Researcher: The target is an EthD family reductase from a Thermoproteota archaeon: MYKIFVIYPKPSNVQSFDEHYEKVHIELVKRLPKLKKLRINKIIGTPTGEAEYYLIAELLFDSKQDLETALNSKEMKEAARDAMKISEGKMKVFFAEEYEKV

The starting minibinder is: GLKERFEELIEILEEEDLFNDDIIYFVRFIARSLAELGELKKKIEEAKDKDSEESKRQEENYELSMIFYRPLLDDLQEVIDKLIEEKKKGKNN

Co-folded model of the target and the binder:
Amino acid sequence: MYKIFVIYPKPSNVQSFDEHYEKVHIELVKRLPKLKKLRINKIIGTPTGEAEYYLIAELLFDSKQDLETALNSKEMKEAARDAMKISEGKMKVFFAEEYEKV
Amino acid sequence: GLKERFEELIEILEEEDLFNDDIIYFVRFIARSLAELGELKKKIEEAKDKDSEESKRQEENYELSMIFYRPLLDDLQEVIDKLIEEKKKGKNN
């Protein structure tokens, strides 16, 4: 499986971020073509104190081609623009291939 | 390339005084990303072993990144073009 990780630093206003993410941003992400699953991870913390990051989203795709289709879509542009806005331009994006050891 | 294109858009934003909060966030994200992509491209071109797993991963990253960022830069261009057009209409009408 291929993934996009979207990593959000702690927002300036946590309540405003959470409300917008749940009510608006998730719906934009759900519109992405070929999206298999959205996993949302709220960071609990780190052993050494306050975590630098607040939320990590995982956007899962069955293949590289499905990921590329999503990246080229108008829906991705809309979701990315909203993510840039709510992260104040500070979000980080990673592409990854998932593999499993059994 | 994308870096030169981005720099031209920044000059226009400054000259026309078009910066607002949404554009600043857009510019912040893209500026950081394009700098990193430029360094990645150099690493790919300078790789001693282009068949290594590291080189292949860097190429895959670059390909996916270009697919992601090129449409975003097109979008920024369109926003700027609309703002310039609106400014001209407001002045003339």
């Amino acid at each position: 499986m291929y993934k996009i990780f979207v990593i959000y630093p702690k927002p300036s206003n946590v309540q405003s971020f959470d409300e917008h993410y749940e009510k608006v941003h998730i719906e934009l992400v759900k519109r992405l073509p070929k999206l298999k699953k959205l996993r949302i991870n709220k960071i609990i913390g780190t052993p050494t104190g306050e975590a630098e990051y607040y939320l990590i989203a995982e956007l899962l795709f069955d293949s590289k081609q499905d990921l590329e289709t999503a990246l080229n879509s108008k829906e991705m542009k809309e979701a990315a623009r909203d993510a840039m806005k709510i992260s104040e331009g500070k979000m980080k994006v990673f592409f990854a291939e998932e593999y499993e050891k059994v | 390339g994308l870096k030169e294109r981005f720099e031209e858009l920044i000059e226009i934003l400054e000259e026309e005084d078009l910066f607002n909060d949404d554009i600043i966030y857009f510019v912040r994200f893209i500026a950081r990303s394009l700098a990193e992509l430029g360094e990645l491209k150099k690493k790919i071109e300078e790789a001693k072993d282009k068949d290594s797993e590291e080189s292949k991963r860097q190429e895959e990253n670059y390909e996916l990144s270009m697919i992601f960022y090129r449409p975003l830069l097109d979008d920024l261009q369109e926003v700027i073009d609309k703002l310039i057009e609106e400014k001209k209409k407001g002045k003339n009408n």

Modeller: All structures and outcomes here are computed predictions, with no experimental confirmation.

Researcher: The first design is Leu72Ile, in the binder's third helix, where leucine rests against target Lys77 and Met84. How does it fare?

Modeller: It scores below the starting design. Isoleucine keeps target Met84 but trades Lys77 for Ala80, while binder Phe26 and Asp75 pick up target Arg81 and Lys77, respectively. These shifts don't clearly explain the drop.

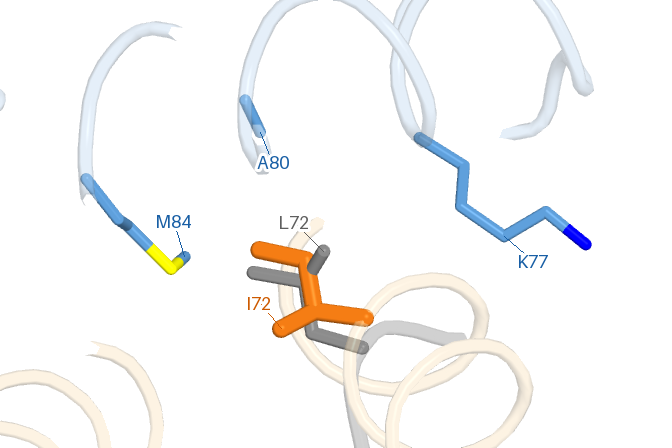
Leu72Ile, with the old side chain in gray, the new one in orange and target Lys77, Ala80 and Met84 in blue. In every panel, a dashed line is a polar contact in that particular model; the text follows the consensus of the predictions, so the two can differ.

Researcher: On the same helix, binder Leu64 touches target Leu67, Glu68, Leu71 and Phe95. What does Leu64Val do?

Modeller: It is predicted to be deleterious. Valine retains only Phe95, and binder Phe68 loses target Ala80. The shorter side chain probably cannot bridge the target's helix and strand as leucine does.

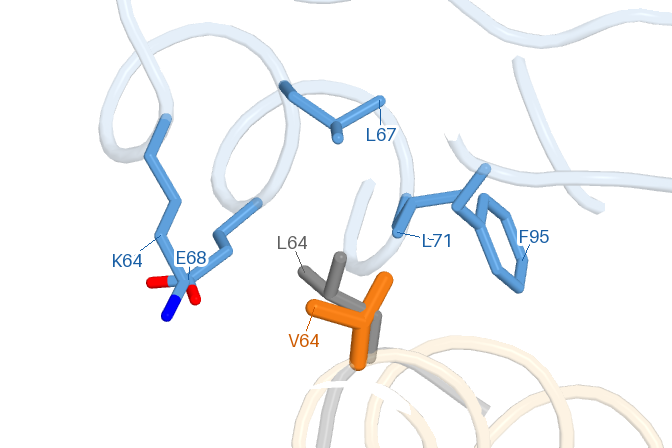
Leu64Val among target Leu67, Glu68, Leu71 and Phe95.

Researcher: One turn along, binder Phe68 sits among target Leu71, Met76, Ala80, Val93 and Phe95. What about Phe68Glu?

Modeller: That ranks far worse, and the binder can no longer be placed reliably. The likely cost is burying a negative charge among hydrophobic side chains that cannot replace its bonds to water.

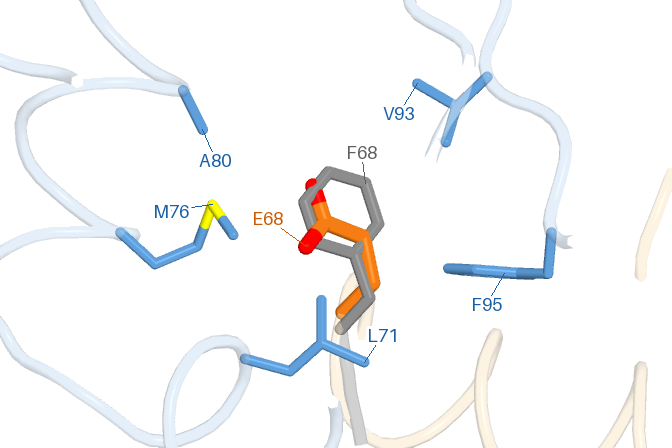
Phe68Glu with target Leu71, Met76, Ala80, Val93 and Phe95.

Researcher: And Phe68Leu, in that same pocket?

Modeller: It is predicted to be neutral, so the start remains the running best. Leucine touches only target Leu71, which suggests that hydrophobic character matters more here than the ring's full reach.

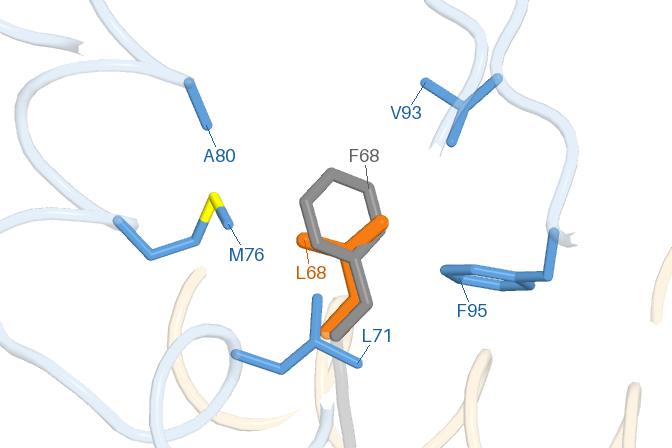
Phe68Leu with target Leu71, Met76, Ala80, Val93 and Phe95.

Researcher: Binder Asn61, also in the third helix, just grazes target Phe95. How does Asn61Arg compare?

Modeller: It ranks worse. Arginine makes the same glancing contact, so the contacts offer no explanation.

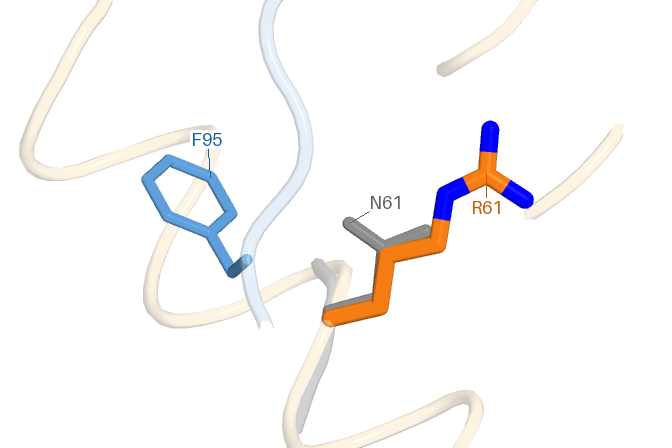
Asn61Arg beside target Phe95.

Researcher: What if the binder leucine against target Lys77 and Met84 changes through Leu72Thr?

Modeller: The design scores far below the running best and has no dependable placement on the target. Threonine is small and polar, and probably a poor cover for the target's methionine.

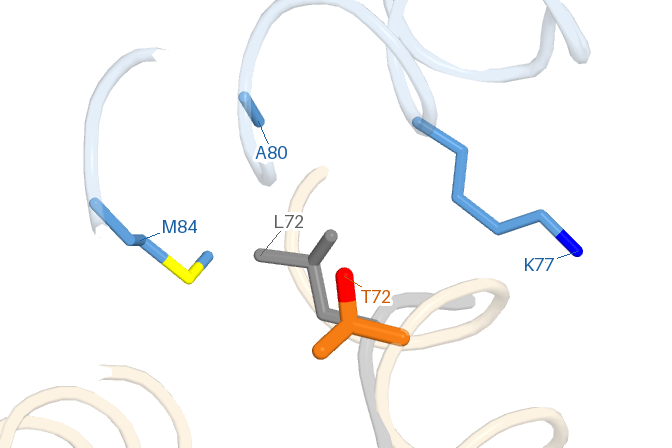
Leu72Thr with target Lys77, Ala80 and Met84.

Researcher: In the binder's second helix, Tyr25 leans on Glu88 in a target loop. What comes of Tyr25Ala?

Modeller: It is predicted to be tolerated, with no gain, and is not kept. Alanine still touches Glu88, and binder Asp22 now meets target Lys85. The ring appears dispensable.

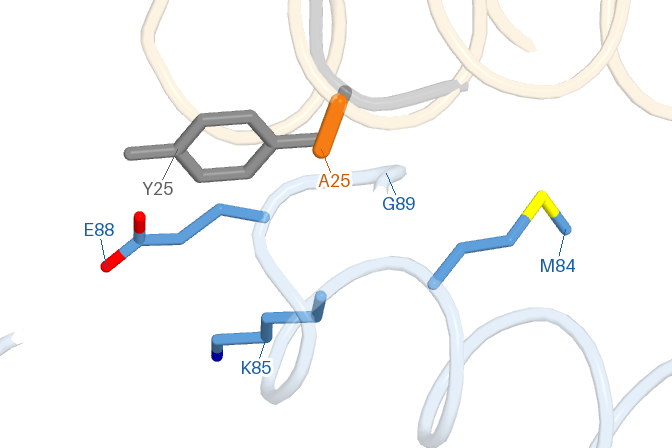
Tyr25Ala near target Lys85 and Glu88.

Researcher: Its neighbour Phe26 lies against target Met84. How does Phe26Gln do?

Modeller: It scores above the start and becomes the running best. Glutamine keeps the Met84 contact, and no new one accounts for the gain. A polar side chain may better suit this spot, close to the target's charged Arg81.

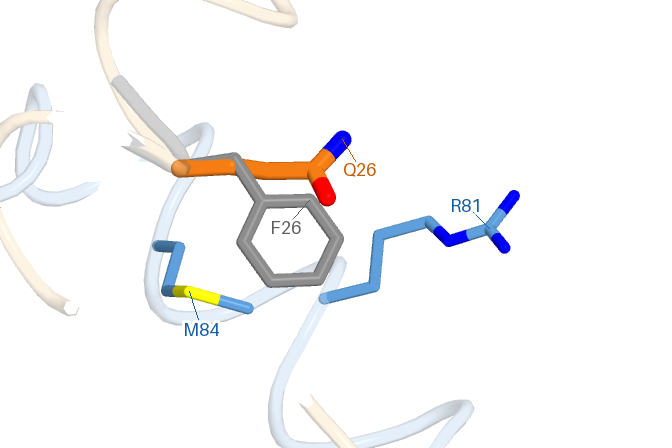
Phe26Gln beside target Arg81 and Met84.

Researcher: The next design pairs Phe29Ile with Ser65Asp. Binder Phe29, in the second helix, contacts target Met84, Gly89, Met91 and Val93, while Ser65, in the third, brushes target Phe95.

Modeller: Together they are predicted to be severely damaging, and no reliable arrangement of the complex emerges. Losing the ring could leave a hydrophobic gap, and aspartate could put a charge against Phe95, but the two effects cannot be separated.

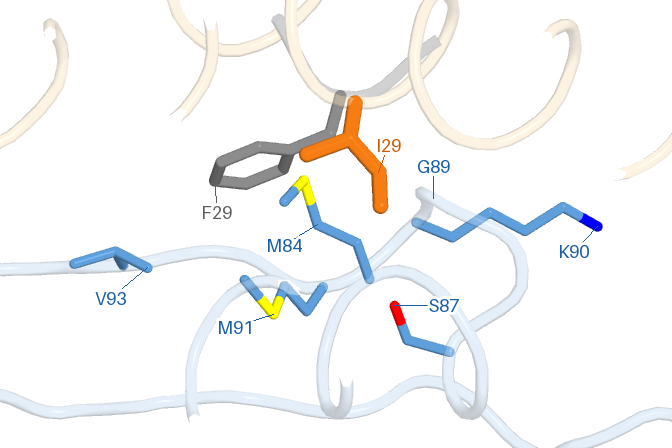
Phe29Ile, laid onto the earlier design's pose, with target Met84, Gly89, Met91 and Val93.

Researcher: Binder Arg28 hydrogen-bonds to the backbone of target Glu88 and lies along Gly89 and Lys90, despite sharing that lysine's charge. What happens with Arg28His?

Modeller: The design ranks worse. Histidine holds no lasting contact, binder Tyr25 loses target Lys85, and binder Arg32 ends up near the positive target Lys92. Arginine's length probably lets it reach a loop backbone that histidine cannot.

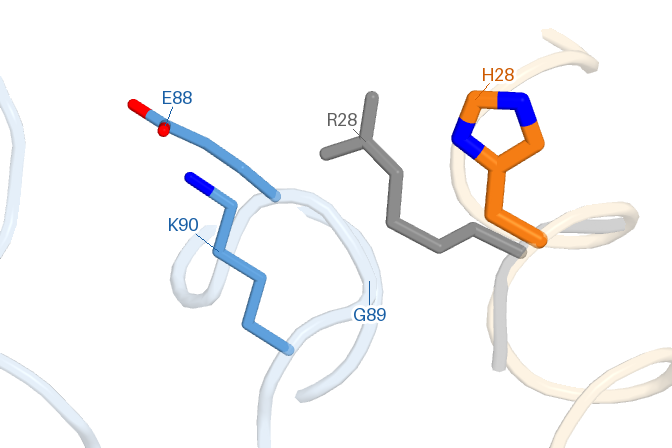
Arg28His with target Glu88, Gly89 and Lys90.

Researcher: What about Arg32Thr with Val79Asn? Binder Arg32 hydrogen-bonds to the backbone of target Gly89 and Met91, whereas Val79, in the third helix, has no stable partner on the target.

Modeller: The pair scores level with the running best and is not carried forward. Thr32 only skims target Lys92, and Asn79 target Arg81. Either those hydrogen bonds contribute little or the second mutation offsets their loss.

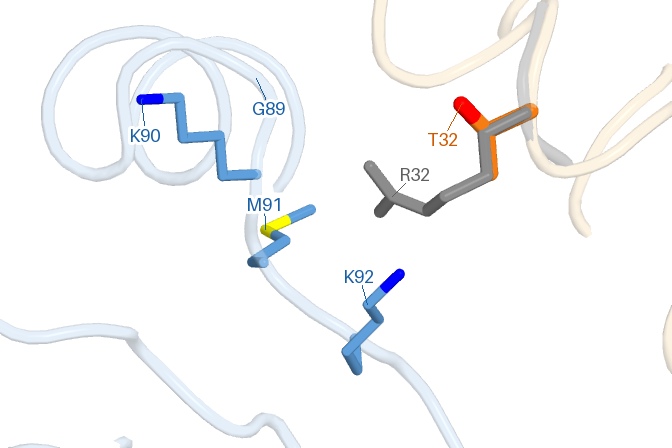
Arg32Thr near target Gly89, Met91 and Lys92.

Researcher: Binder Pro71 sits within the third helix, touching target Lys77. What does Pro71Thr bring?

Modeller: It is predicted to be strongly beneficial and joins Phe26Gln in the running best. Threonine hydrogen-bonds to the backbone of target Leu71 and touches Met76 as well as Lys77. Binder Asp22, Gln26 and Glu60 gain contacts with target Lys85, Arg81 and Tyr2, respectively, though binder Arg32 loses its bond to target Met91 and packing against target Ala80 loosens. The new hydroxyl probably helps, and removing proline, which lacks a backbone amide hydrogen, may also relax the helix.

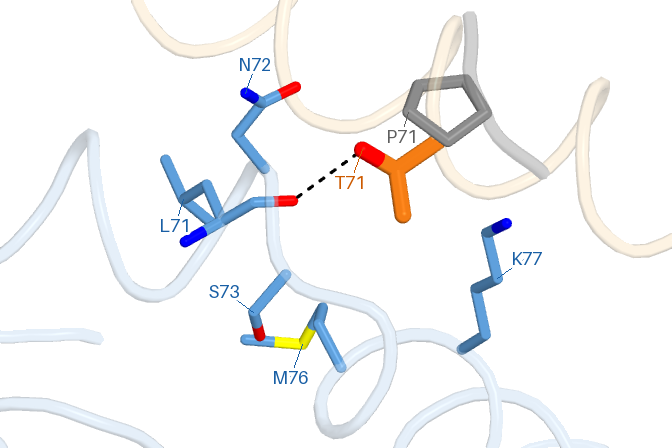
Pro71Thr with target Leu71, Met76 and Lys77.

Researcher: Glu63Asp and Asp74Glu come together on that helix. Binder Glu63 forms a salt bridge with target Lys64 near the like-charged Glu68, and binder Asp74 scarcely reaches target Lys77.

Modeller: The combination is predicted to be neutral and is not kept. Asp63 loses contact, Glu74 forms a salt bridge with Lys77, and binder Arg32 regains its bond to target Met91. One bridge lost and another gained may simply cancel.

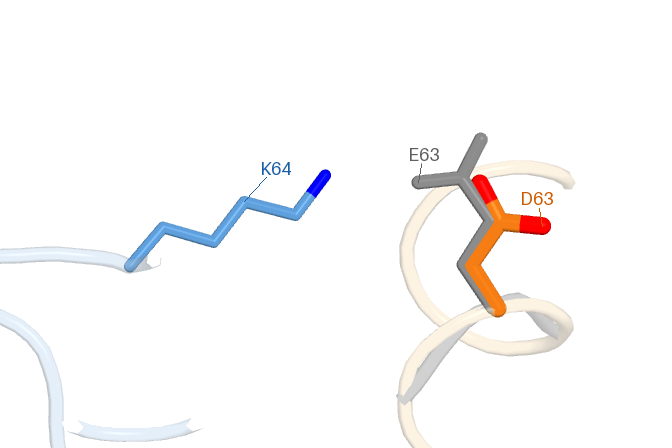
Glu63Asp beside target Lys64.

Researcher: How about Leu72Arg with Asp75Gln? Binder Leu72 now only brushes target Ala80 and Met84. Binder Asp75 lies against target Lys77 and forms a salt bridge with Arg81.

Modeller: That design ranks far worse. Arg72 presses against Ala80 and Met84, and Gln75 touches Arg81 without the bridge. Binder Asp22 leaves target Lys85 to pair with Arg81, while binder Gln26 and Ile67 lose contacts. Adding a positive charge and removing a negative one probably suits this basic target helix poorly, though neither mutation is isolated.

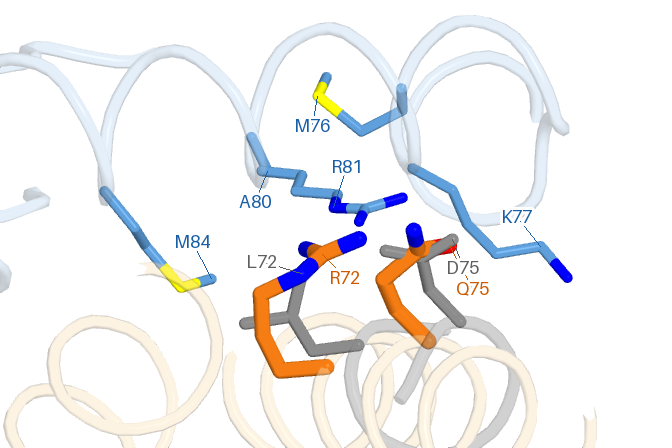
Leu72Arg and Asp75Gln with target Lys77, Ala80, Arg81 and Met84.

Researcher: Tyr25Ala returns, now with Asp81Ala. Binder Tyr25 touches target Lys85 and Glu88, and binder Asp81, in the third helix, makes no consistent target contact.

Modeller: The pair is predicted to be advantageous, and both enter the running best. Ala25 keeps Glu88, and Ala81 stays off the target. Binder Arg32 and Phe68 recover target Met91 and Ala80, respectively, and binder Arg28 is no longer close to the charge of target Lys90. A subtle repositioning may be responsible. Tyr25Ala alone is neutral in an earlier background, so neither mutation can take sole credit.

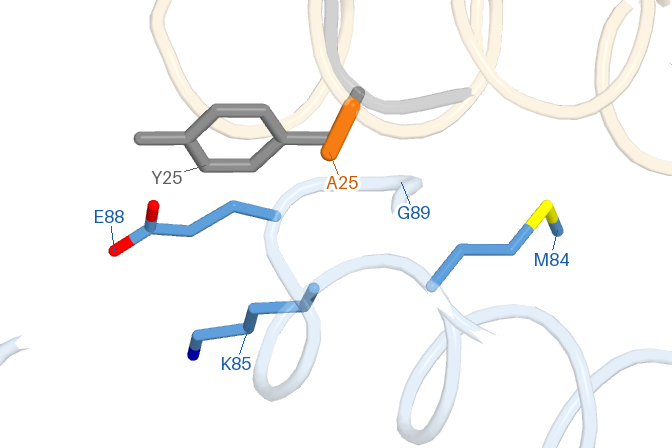
Tyr25Ala with target Met84, Lys85, Glu88 and Gly89.

Researcher: What of Leu64Trp with Asp75Tyr? Binder Leu64 contacts target Lys64, Leu67, Glu68, Leu71 and Phe95, and binder Asp75 still touches target Lys77 and pairs with Arg81.

Modeller: It scores far below the running best. Tryptophan keeps leucine's partners, adds target Tyr2 and hydrogen-bonds to Glu68, but binder Glu60 loses its hydrogen bond to Tyr2. Tyr75 touches Lys77 and Arg81, while the salt bridge passes to binder Asp22. Crowding by tryptophan, loss of the aspartate's charge, or both may outweigh the added contacts.

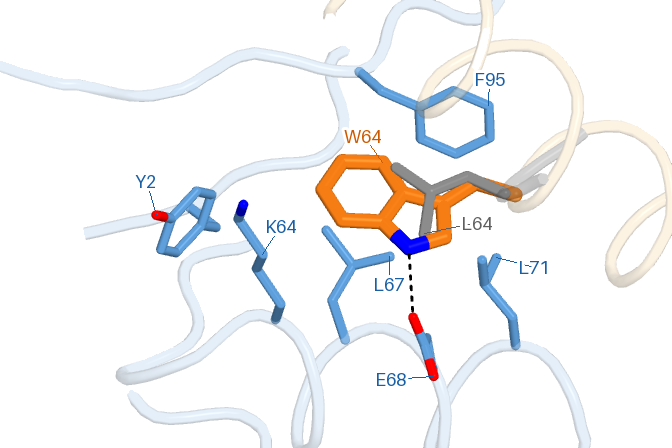
Leu64Trp among target Tyr2, Leu67, Glu68, Leu71 and Phe95.

Researcher: Binder Gln26 now rests against target Arg81 and Met84. Where does Gln26Leu land?

Modeller: It is predicted to be strongly deleterious. Leucine retains Met84 but loses Arg81. Since phenylalanine also ranks below glutamine, this position seems to prefer a polar tip beside the target's arginine.

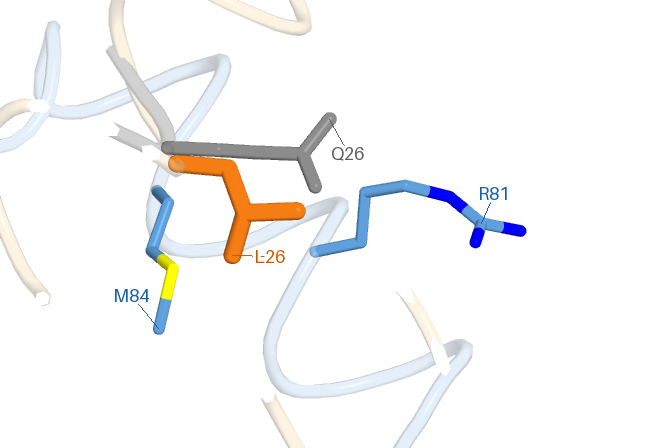
Gln26Leu beside target Arg81 and Met84.

Researcher: And Asn61Glu with Leu72Val? Binder Asn61 grazes target Phe95, and binder Leu72 touches target Met84.

Modeller: The design ranks about the same, so the running best stands. Glu61 has no persistent contact, and Val72 keeps Met84. A smaller hydrophobic residue apparently can serve at 72, at least in this combination, which points to polarity more than shape as threonine's problem there.

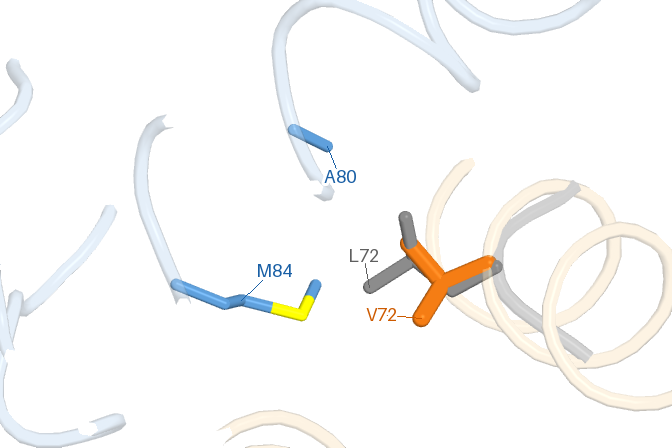
Leu72Val with target Ala80 and Met84.

Researcher: Binder Ile67 lies along the target helix at Glu68, Leu71 and Asn72. What does Ile67Leu do?

Modeller: It is predicted to be neutral and is not adopted. Leucine touches the same residues, although binder Leu64 loses target Lys64 and Glu68. Either isomer seems able to cover this surface.

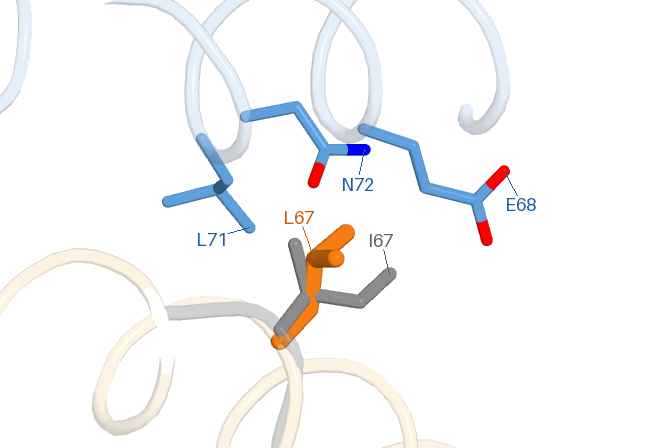
Ile67Leu with target Glu68, Leu71 and Asn72.

Researcher: Which design is best overall?

Modeller: The one carrying Tyr25Ala, Phe26Gln, Pro71Thr and Asp81Ala. It ranks far better than the start, and its interface is predicted with confidence. Its sequence is: GLKERFEELIEILEEEDLFNDDIIAQVRFIARSLAELGELKKKIEEAKDKDSEESKRQEENYELSMIFYRTLLDDLQEVIAKLIEEKKKGKNN

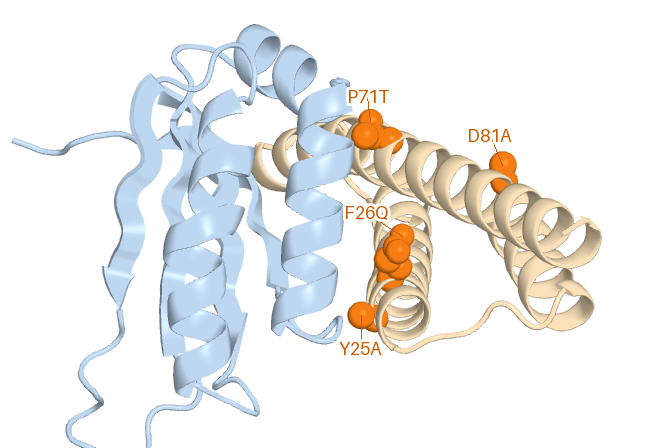
The whole final complex, with the target in pale blue, the binder in pale orange and side chains that differ from the start as orange spheres.

Researcher: So what does this target want from a binder?

Modeller: The predictions favor a hydrophobic centre, with binder Phe29, Leu64 and Phe68 covering target Leu71, Met84, Val93 and Phe95. Leucine is the best of those tried at binder position 64, while 68 accepts phenylalanine or leucine and 67 isoleucine or leucine. Position 72 favors a nonpolar residue, with leucine the safest. The case for Phe29 rests on its contacts and a paired mutation.

Around that centre, they favor well-placed polar groups on the binder: threonine at 71 to bond with the backbone of target Leu71, glutamine at 26 beside target Arg81, and arginine at 28 to reach the backbone of target Glu88. Aspartate at 75 probably helps by pairing with Arg81, though it is never changed alone. Alanine is enough at 25.

They disfavor a negative charge at binder position 68, threonine or isoleucine at 72, valine at 64, proline at 71, hydrophobic residues at 26, histidine at 28 and arginine at 61. Paired mutations also suggest avoiding great bulk at 64 and extra positive charge facing target Lys77 and Arg81.